Interviewer: What is the target, and where is the site?

Designer: It is the lipoyl-binding domain of the glycine cleavage system H protein from Gloeobacter violaceus. The site spans strands, neighboring loops and a helical stretch. All structures and binding outcomes here are computed, not measured.

Interviewer: The target sequence is: TVVVGVTSYAVDQLGDIVFVSLPEEGDRINRGDSFGSIESVKAVEELYAPLSGTVLSVNTVAVEDPALIGSDPYGDGWLIKVR

The starting binder, a nanobody, is: EVQLVESGGGVVQPGGSLRLSCAASGFTFGKIIMYWYRQAAGIERELIATIVREGKTIYVDSVKGRFTISRDNSENTMYLQMNSLRAEDTGLYYCARRLYRRPRKDYWGQGTLVTVSS

Predicted complex (target, then binder):
Amino acid sequence: TVVVGVTSYAVDQLGDIVFVSLPEEGDRINRGDSFGSIESVKAVEELYAPLSGTVLSVNTVAVEDPALIGSDPYGDGWLIKVR
Amino acid sequence: EVQLVESGGGVVQPGGSLRLSCAASGFTFGKIIMYWYRQAAGIERELIATIVREGKTIYVDSVKGRFTISRDNSENTMYLQMNSLRAEDTGLYYCARRLYRRPRKDYWGQGTLVTVSS
């Protein structure tokens, strides 16, 4: 199981995060393809898959409070888990 | 059916104030993230403010300190208090609900026009 999120560098470039669009559990993602998007007060960016696999879970806490992605990108701010 | 209806726009002098309302129906308004966007002639809609559950607010730099977003969950209504208005604030103001799940569907109102003109 691989946990996918954004780097602290990406968070610094984005600023305050207000919206994230993510796949659903069971969706197939392919390395290099967009699996979602992230919107901040500064920008909207595509999220690209670092590997191929099937989405096991989605961080619904982060979807409901996207600021978590910015404040704790390597902890509670994860996006999806992939097999 | 989800509906969003904006109101409160009008013509105001620079330095003036307006309060916009966004009445929502067709969904539970409590903990959902809600947004205000605006659109000036000839450009794409731009985010101006958002309100997250529990009342946390986020603003773009161009409106910080001048605009205040709030909501009244019992009335299913969101507000945008706009102070110290400038000519560049002229535009059509939209409230929005945005869904992250598929089928993705963003819900927008019809917009309410704000004109800041001397």

Numbering runs sequentially along each chain, not by an antibody scheme, and the parent is always the best design so far. Would R98S+L99F, in the binder's CDR3, be worth keeping?

Designer: The parent has no reliable pose, so the old residues' contacts are unknown. But no, predicted binding declines. The mutant's placement is also uncertain, leaving no structural explanation.

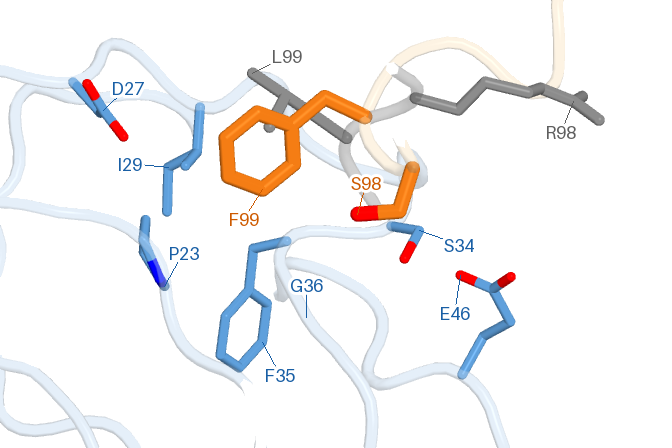
R98S+L99F, with the old binder laid onto the new pose, old side chains gray, new ones orange, and target residues including S34, F35 and E46 blue. The close-ups each come from a single predicted structure, whose polar contacts are dashed; the text counts only contacts that most of the models share.

Interviewer: Does R98E alone improve or worsen binding?

Designer: It worsens predicted binding. The charge is reversed, but without a dependable pose I cannot tie that to a target residue.

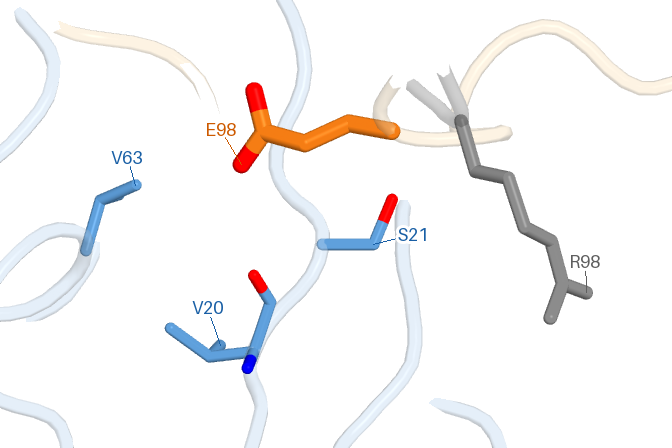
R98E with target V20, S21 and V63, the old binder overlaid on the new pose.

Interviewer: Is R98Y+R104H, replacing two CDR3 arginines with rings, expected to increase affinity?

Designer: No, a decrease is expected. Neither design docks convincingly, and the two effects cannot be separated.

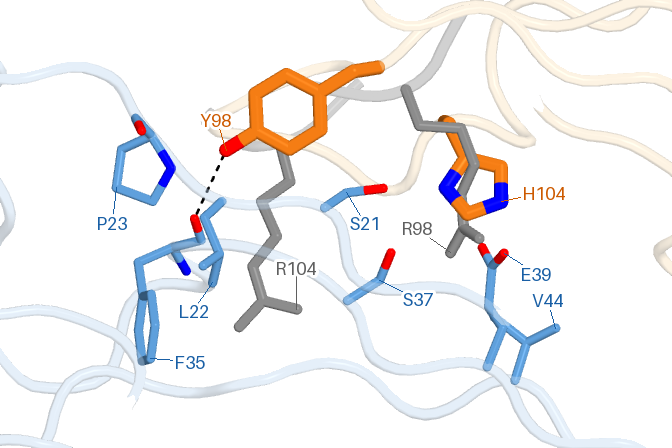
R98Y+R104H with target S21, F35 and E39, the old binder overlaid on the new pose.

Interviewer: Does I33N+R98N+R101H, spanning CDR1 and CDR3, outperform the parent?

Designer: No, it is predicted to underperform, again without a settled pose. Every mutant so far removes binder R98, which suggests that its positive charge is useful. The start remains the parent.

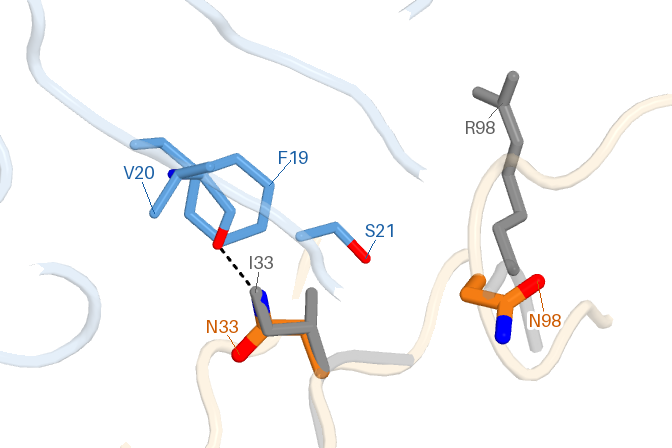
I33N+R98N with target F19, V20 and S21, the old binder overlaid on the new pose.

Interviewer: What would you anticipate from R53V+K56R in CDR2, where the old contacts are also unknown?

Designer: A slight predicted improvement, making this the parent. A pose emerges in which binder R56 forms a salt bridge with target D65 and binder V53 grazes target E64. The charge pairing may help, though neither substitution is isolated.

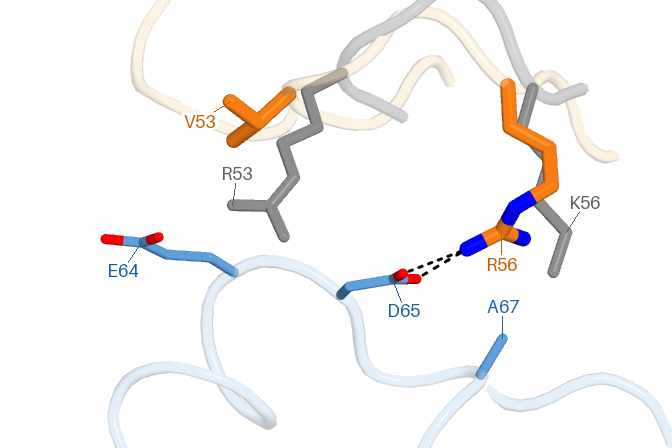
R53V+K56R with target E64, D65 and A67.

Interviewer: Binder P103, in CDR3, makes no lasting target contact. Would P103R be worth adopting?

Designer: Yes, predicted binding improves greatly, and it is carried forward. The arginine forms salt bridges with target E24 and D27. Binder Y100 gains packing on target V58 but loses a backbone hydrogen bond to target S21, and binder R101 loses its bridge to E24. Reaching two acids with one long, positive side chain probably drives the gain, and removing proline may also free the loop.

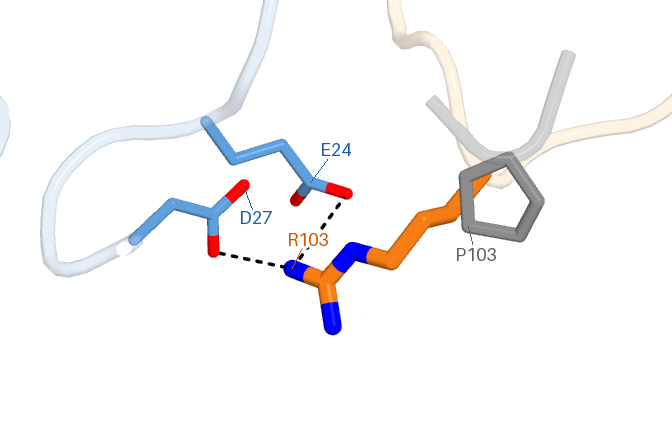
P103R with target E24 and D27.

Interviewer: Binder I32 in CDR1 and V52 in CDR2 lack stable contacts, while binder E54 lies near the target's similarly charged D65. Does I32Y+V52T+E54V help or hurt?

Designer: It hurts predicted binding. Binder T52 brushes target E64, D65 and P66, and binder V54 brushes D65. Among other shifts, binder framework residue L47 loses its packing on target V41. Removing a repulsion ought to help, so something else may outweigh it, but no single substitution can be blamed.

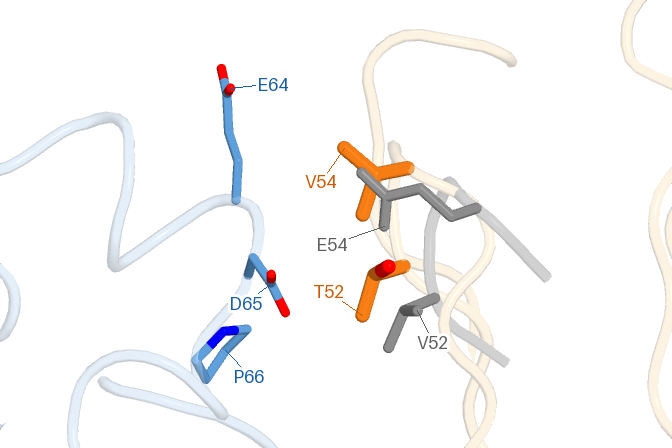
V52T+E54V with target E64, D65 and P66.

Interviewer: Binder R98 rests against target F19 and forms a salt bridge with target E39. Should R98K raise affinity?

Designer: No, essentially no change is expected, so arginine stays. Lysine keeps both contacts, suggesting that a hydrocarbon stem with a positive tip is what this position needs.

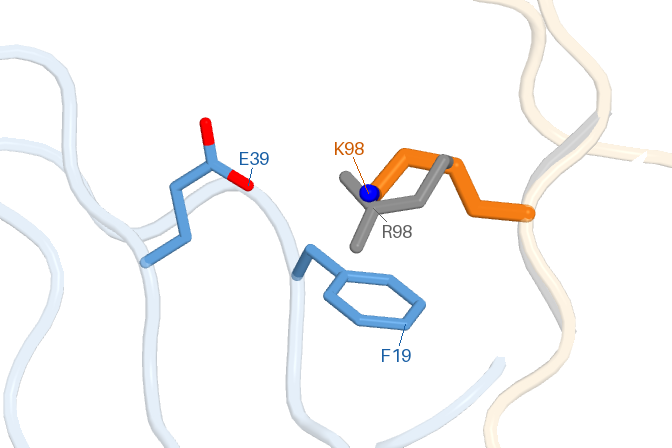
R98K with target F19 and E39.

Interviewer: Binder R103 pairs with target E24 and D27. Is it fair to say R103K beats the parent?

Designer: No, they are predicted to be on par, and the parent stands. Lysine keeps only the D27 bridge, but binder R104 picks up target E24, which may compensate.

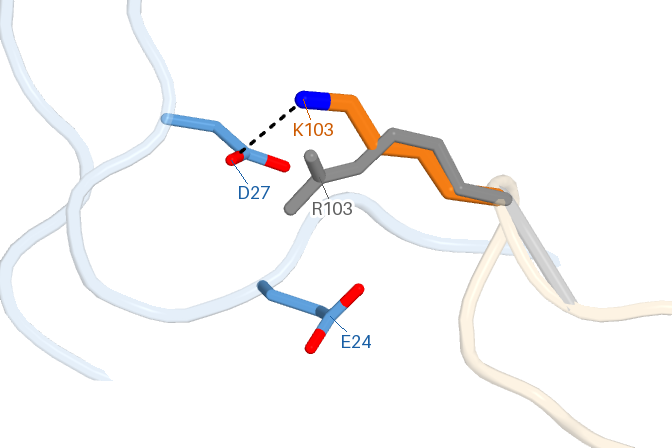
R103K with target E24 and D27.

Interviewer: What would you expect from I32Y+R103G, changing the binder's noncontacting I32 and that same bridging arginine?

Designer: A decline in predicted binding. Neither new residue holds a target contact, although binder R101 regains target E24. Losing the charge at 103 is a plausible cause, but I32Y appears in another poorer mutant and may contribute.

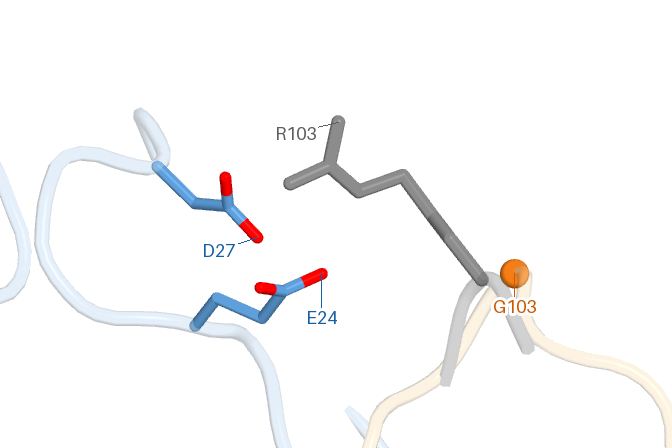
R103G with target E24 and D27.

Interviewer: In CDR3, binder R102 pairs backbone to backbone with target L22. It also hydrogen-bonds to the target's S34 side chain and S34 and F35 backbone, and lies against F35 and G36. Does R102H improve or worsen binding?

Designer: The prediction is worse. Histidine keeps the L22 bond but turns to hydrogen-bond with target E24 and D27, while binder R103 loses both salt bridges. The shorter side chain probably cannot reproduce arginine's network, and it seems to displace its neighbor too.

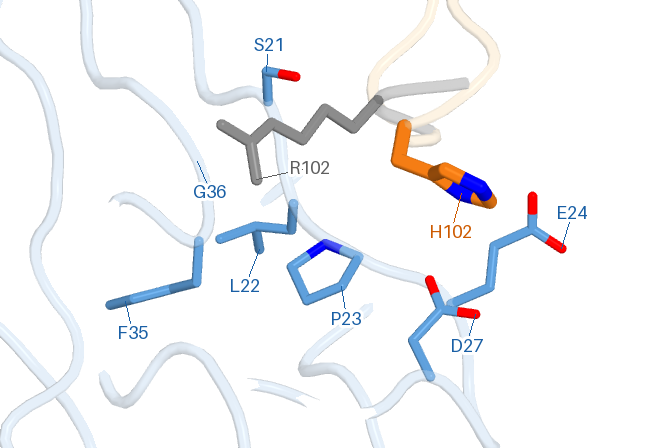
R102H with target L22, E24, D27, F35 and G36.

Interviewer: Binder V52 has no regular partner, E54 sits near target D65, and binder L99 only skims target F19. Is V52T+E54V+L99S expected to increase affinity?

Designer: No, predicted affinity is about the same, so it is not adopted. Binder T52 lightly touches target E64 and D65, binder V54 has no persistent contact, and binder S99 still skims F19. Such marginal contacts may count for little, or the effects may cancel.

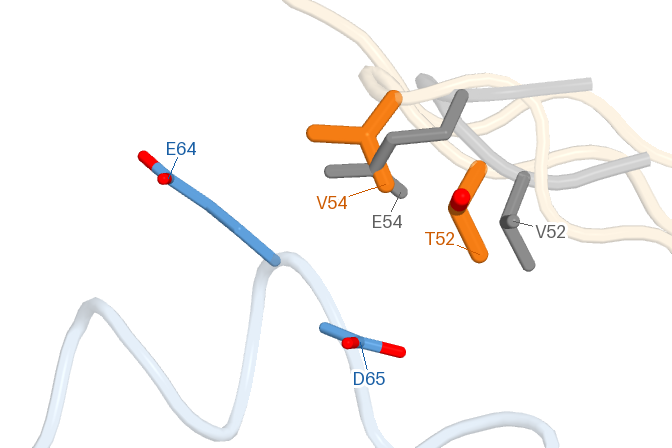
V52T+E54V with target E64 and D65.

Interviewer: Binder Y100, in CDR3, lies against target V58 and V63 and shares a backbone hydrogen bond with target L22. Does Y100R outperform the parent?

Designer: No, it is predicted to do far worse. Arginine keeps the L22 bond, packs against target F19, V20 and V63, bonds to the V63 backbone and bridges to target E64. Yet the pose shifts, and binder I33 and L47 lose packing contacts. The added polar contacts apparently cannot replace an aromatic ring on this hydrophobic patch.

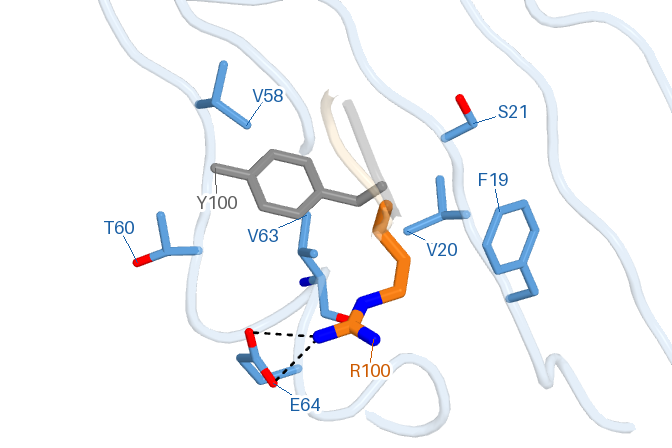
Y100R with target F19, V20, V58, V63 and E64.

Interviewer: And what would you anticipate from Y100V, at the same tyrosine?

Designer: A large decline in modelled binding. Valine retains the L22 bond and touches target F19 and V63, but leaves target V58 to binder R101. Binder T50 also comes away from target V18. Hydrophobicity alone seems insufficient, and the ring's size and shape probably matter.

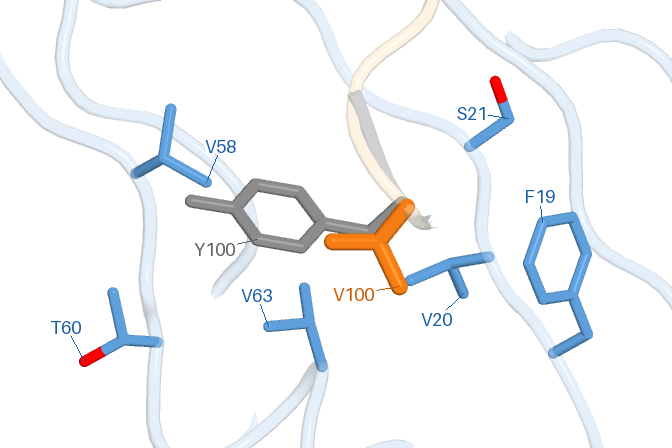
Y100V with target F19, V58 and V63.

Interviewer: In CDR1, binder I33 sits against target E64 and P66. Would I33N be worth keeping?

Designer: No, computed binding falls. Asparagine trades that packing for a hydrogen bond to the E64 backbone, which may not repay the cost of pulling a polar group out of water.

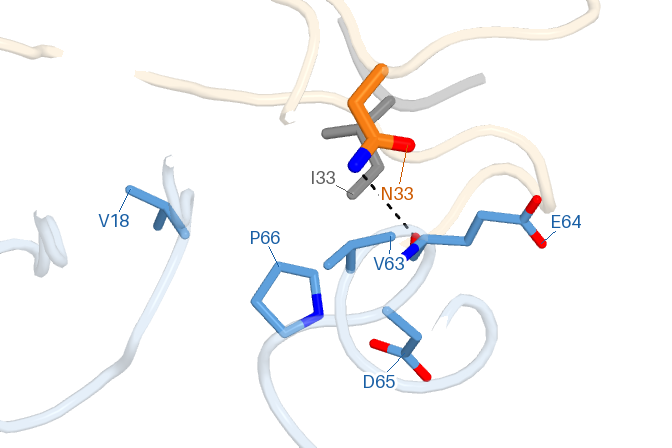
I33N with target V18, E64 and P66.

Interviewer: I33V+V52T+E54V changes that isoleucine, the binder's unengaged V52 and its acid near target D65. Is binding better or worse?

Designer: Better in the predictions, so this becomes the parent. Binder V33 keeps the packing on target E64, though not P66, while binder T52 and V54 both settle against target D65. Binder V53 gains packing and a backbone hydrogen bond with E64, and binder R56 reaches target A67. The same CDR2 pair brings no gain in its other combinations, so a smaller, still nonpolar residue at 33 may let that loop seat closer. I33V never appears alone, however.

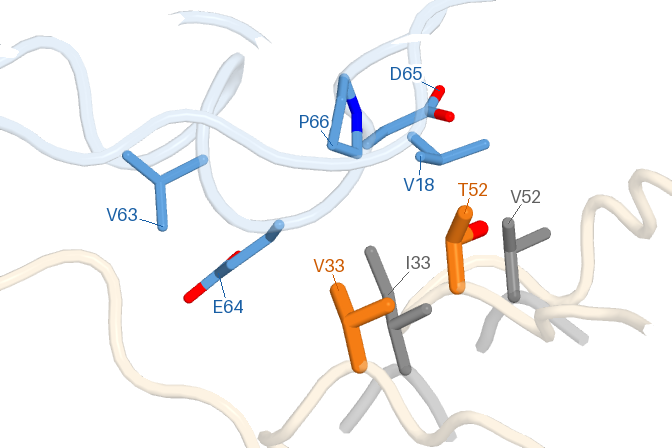
I33V+V52T with target E64, D65 and P66.

Interviewer: Binder K31, in CDR1, only grazes target E64. Is K31Y likely to raise affinity?

Designer: No, a decrease is expected. Tyrosine grazes E64 just as lysine does, so the contacts do not explain the drop.

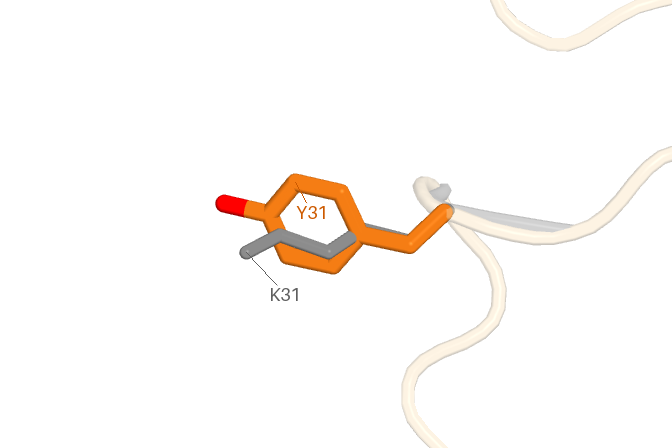
K31Y, with no target residue close enough to draw.

Interviewer: Next to that lysine, binder G30 has no consistent target contact. Does G30S+K31T outperform the parent?

Designer: No, predicted binding is level, and the parent stays. Binder S30 finds no partner and T31 scarcely reaches target E64, which fits peripheral positions. Binder R104 gains a bridge to target E24 without evident net benefit.

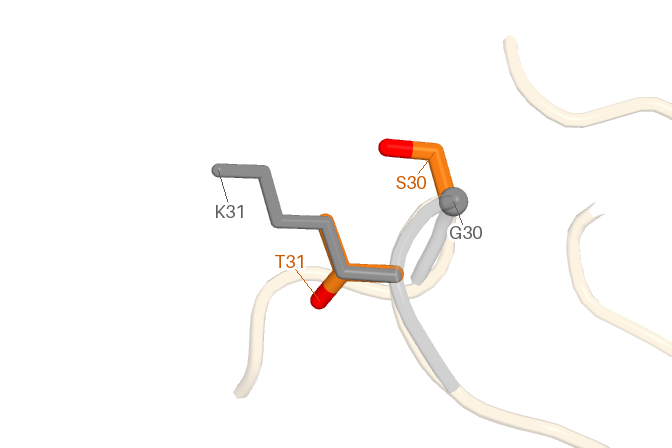
G30S+K31T, with no target residue near enough to show.

Interviewer: Binder K31 and L99 make glancing contact with target E64 and F19, respectively. What would you anticipate from K31T+L99S?

Designer: A slight predicted improvement, and both substitutions are kept. Their contacts stay faint, while binder R104 bridges to target E24. That bridge also appears in the neutral G30S+K31T mutant, so the contacts offer no clear reason for the gain.

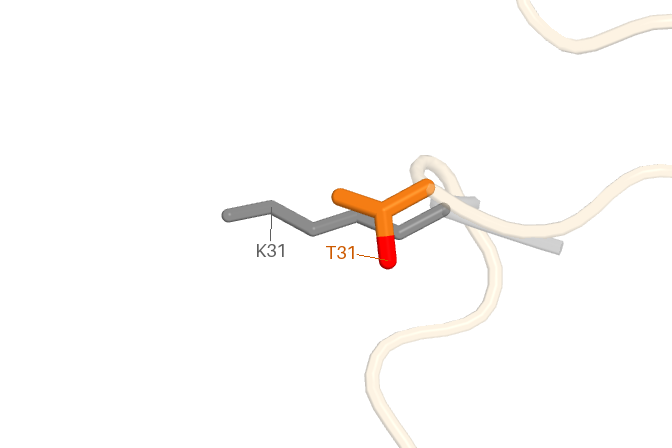
K31T, with no target residue close enough to draw.

Interviewer: Which design ranks best overall?

Designer: That one, carrying K31T+I33V+V52T+R53V+E54V+K56R+L99S+P103R relative to the start. Its predicted binding is far better than the start's, and its interface is modelled with confidence.

Its sequence is: EVQLVESGGGVVQPGGSLRLSCAASGFTFGTIVMYWYRQAAGIERELIATITVVGRTIYVDSVKGRFTISRDNSENTMYLQMNSLRAEDTGLYYCARRSYRRRRKDYWGQGTLVTVSS

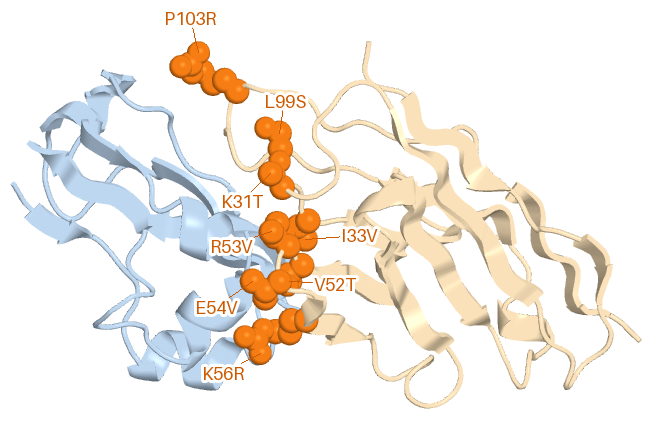
The whole final complex, with the target pale blue, the binder pale orange and side chains that differ from the start as orange spheres.

Interviewer: What does this target want from a binder?

Designer: The predictions favor a positively charged CDR3 around an aromatic anchor. Binder Y100 covers target V58 and V63, and both it and binder R102 bond to the backbone of target L22. Position 102 favors arginine for its network along target S34 to G36. Arginine or lysine serves at binder 98, against target F19 and E39, and at binder 103, beside target E24 and D27.

Along the target's E64 to A67 stretch, they favor compact binder residues in combination, V33, T52, V53 and V54, with R56 pairing with target D65. Binder Y35, L47, T50 and I58 surround target V18, though no mutant varies them. Binder 31 and 99 are peripheral and accept small polar side chains.

Above all, the predictions argue against giving up the ring at binder 100. They also disfavor histidine at 102, asparagine at 33, tyrosine at 31 and an acid at 98. Tyrosine at 32 and glycine at 103 are suspect too, although both appear only alongside other substitutions.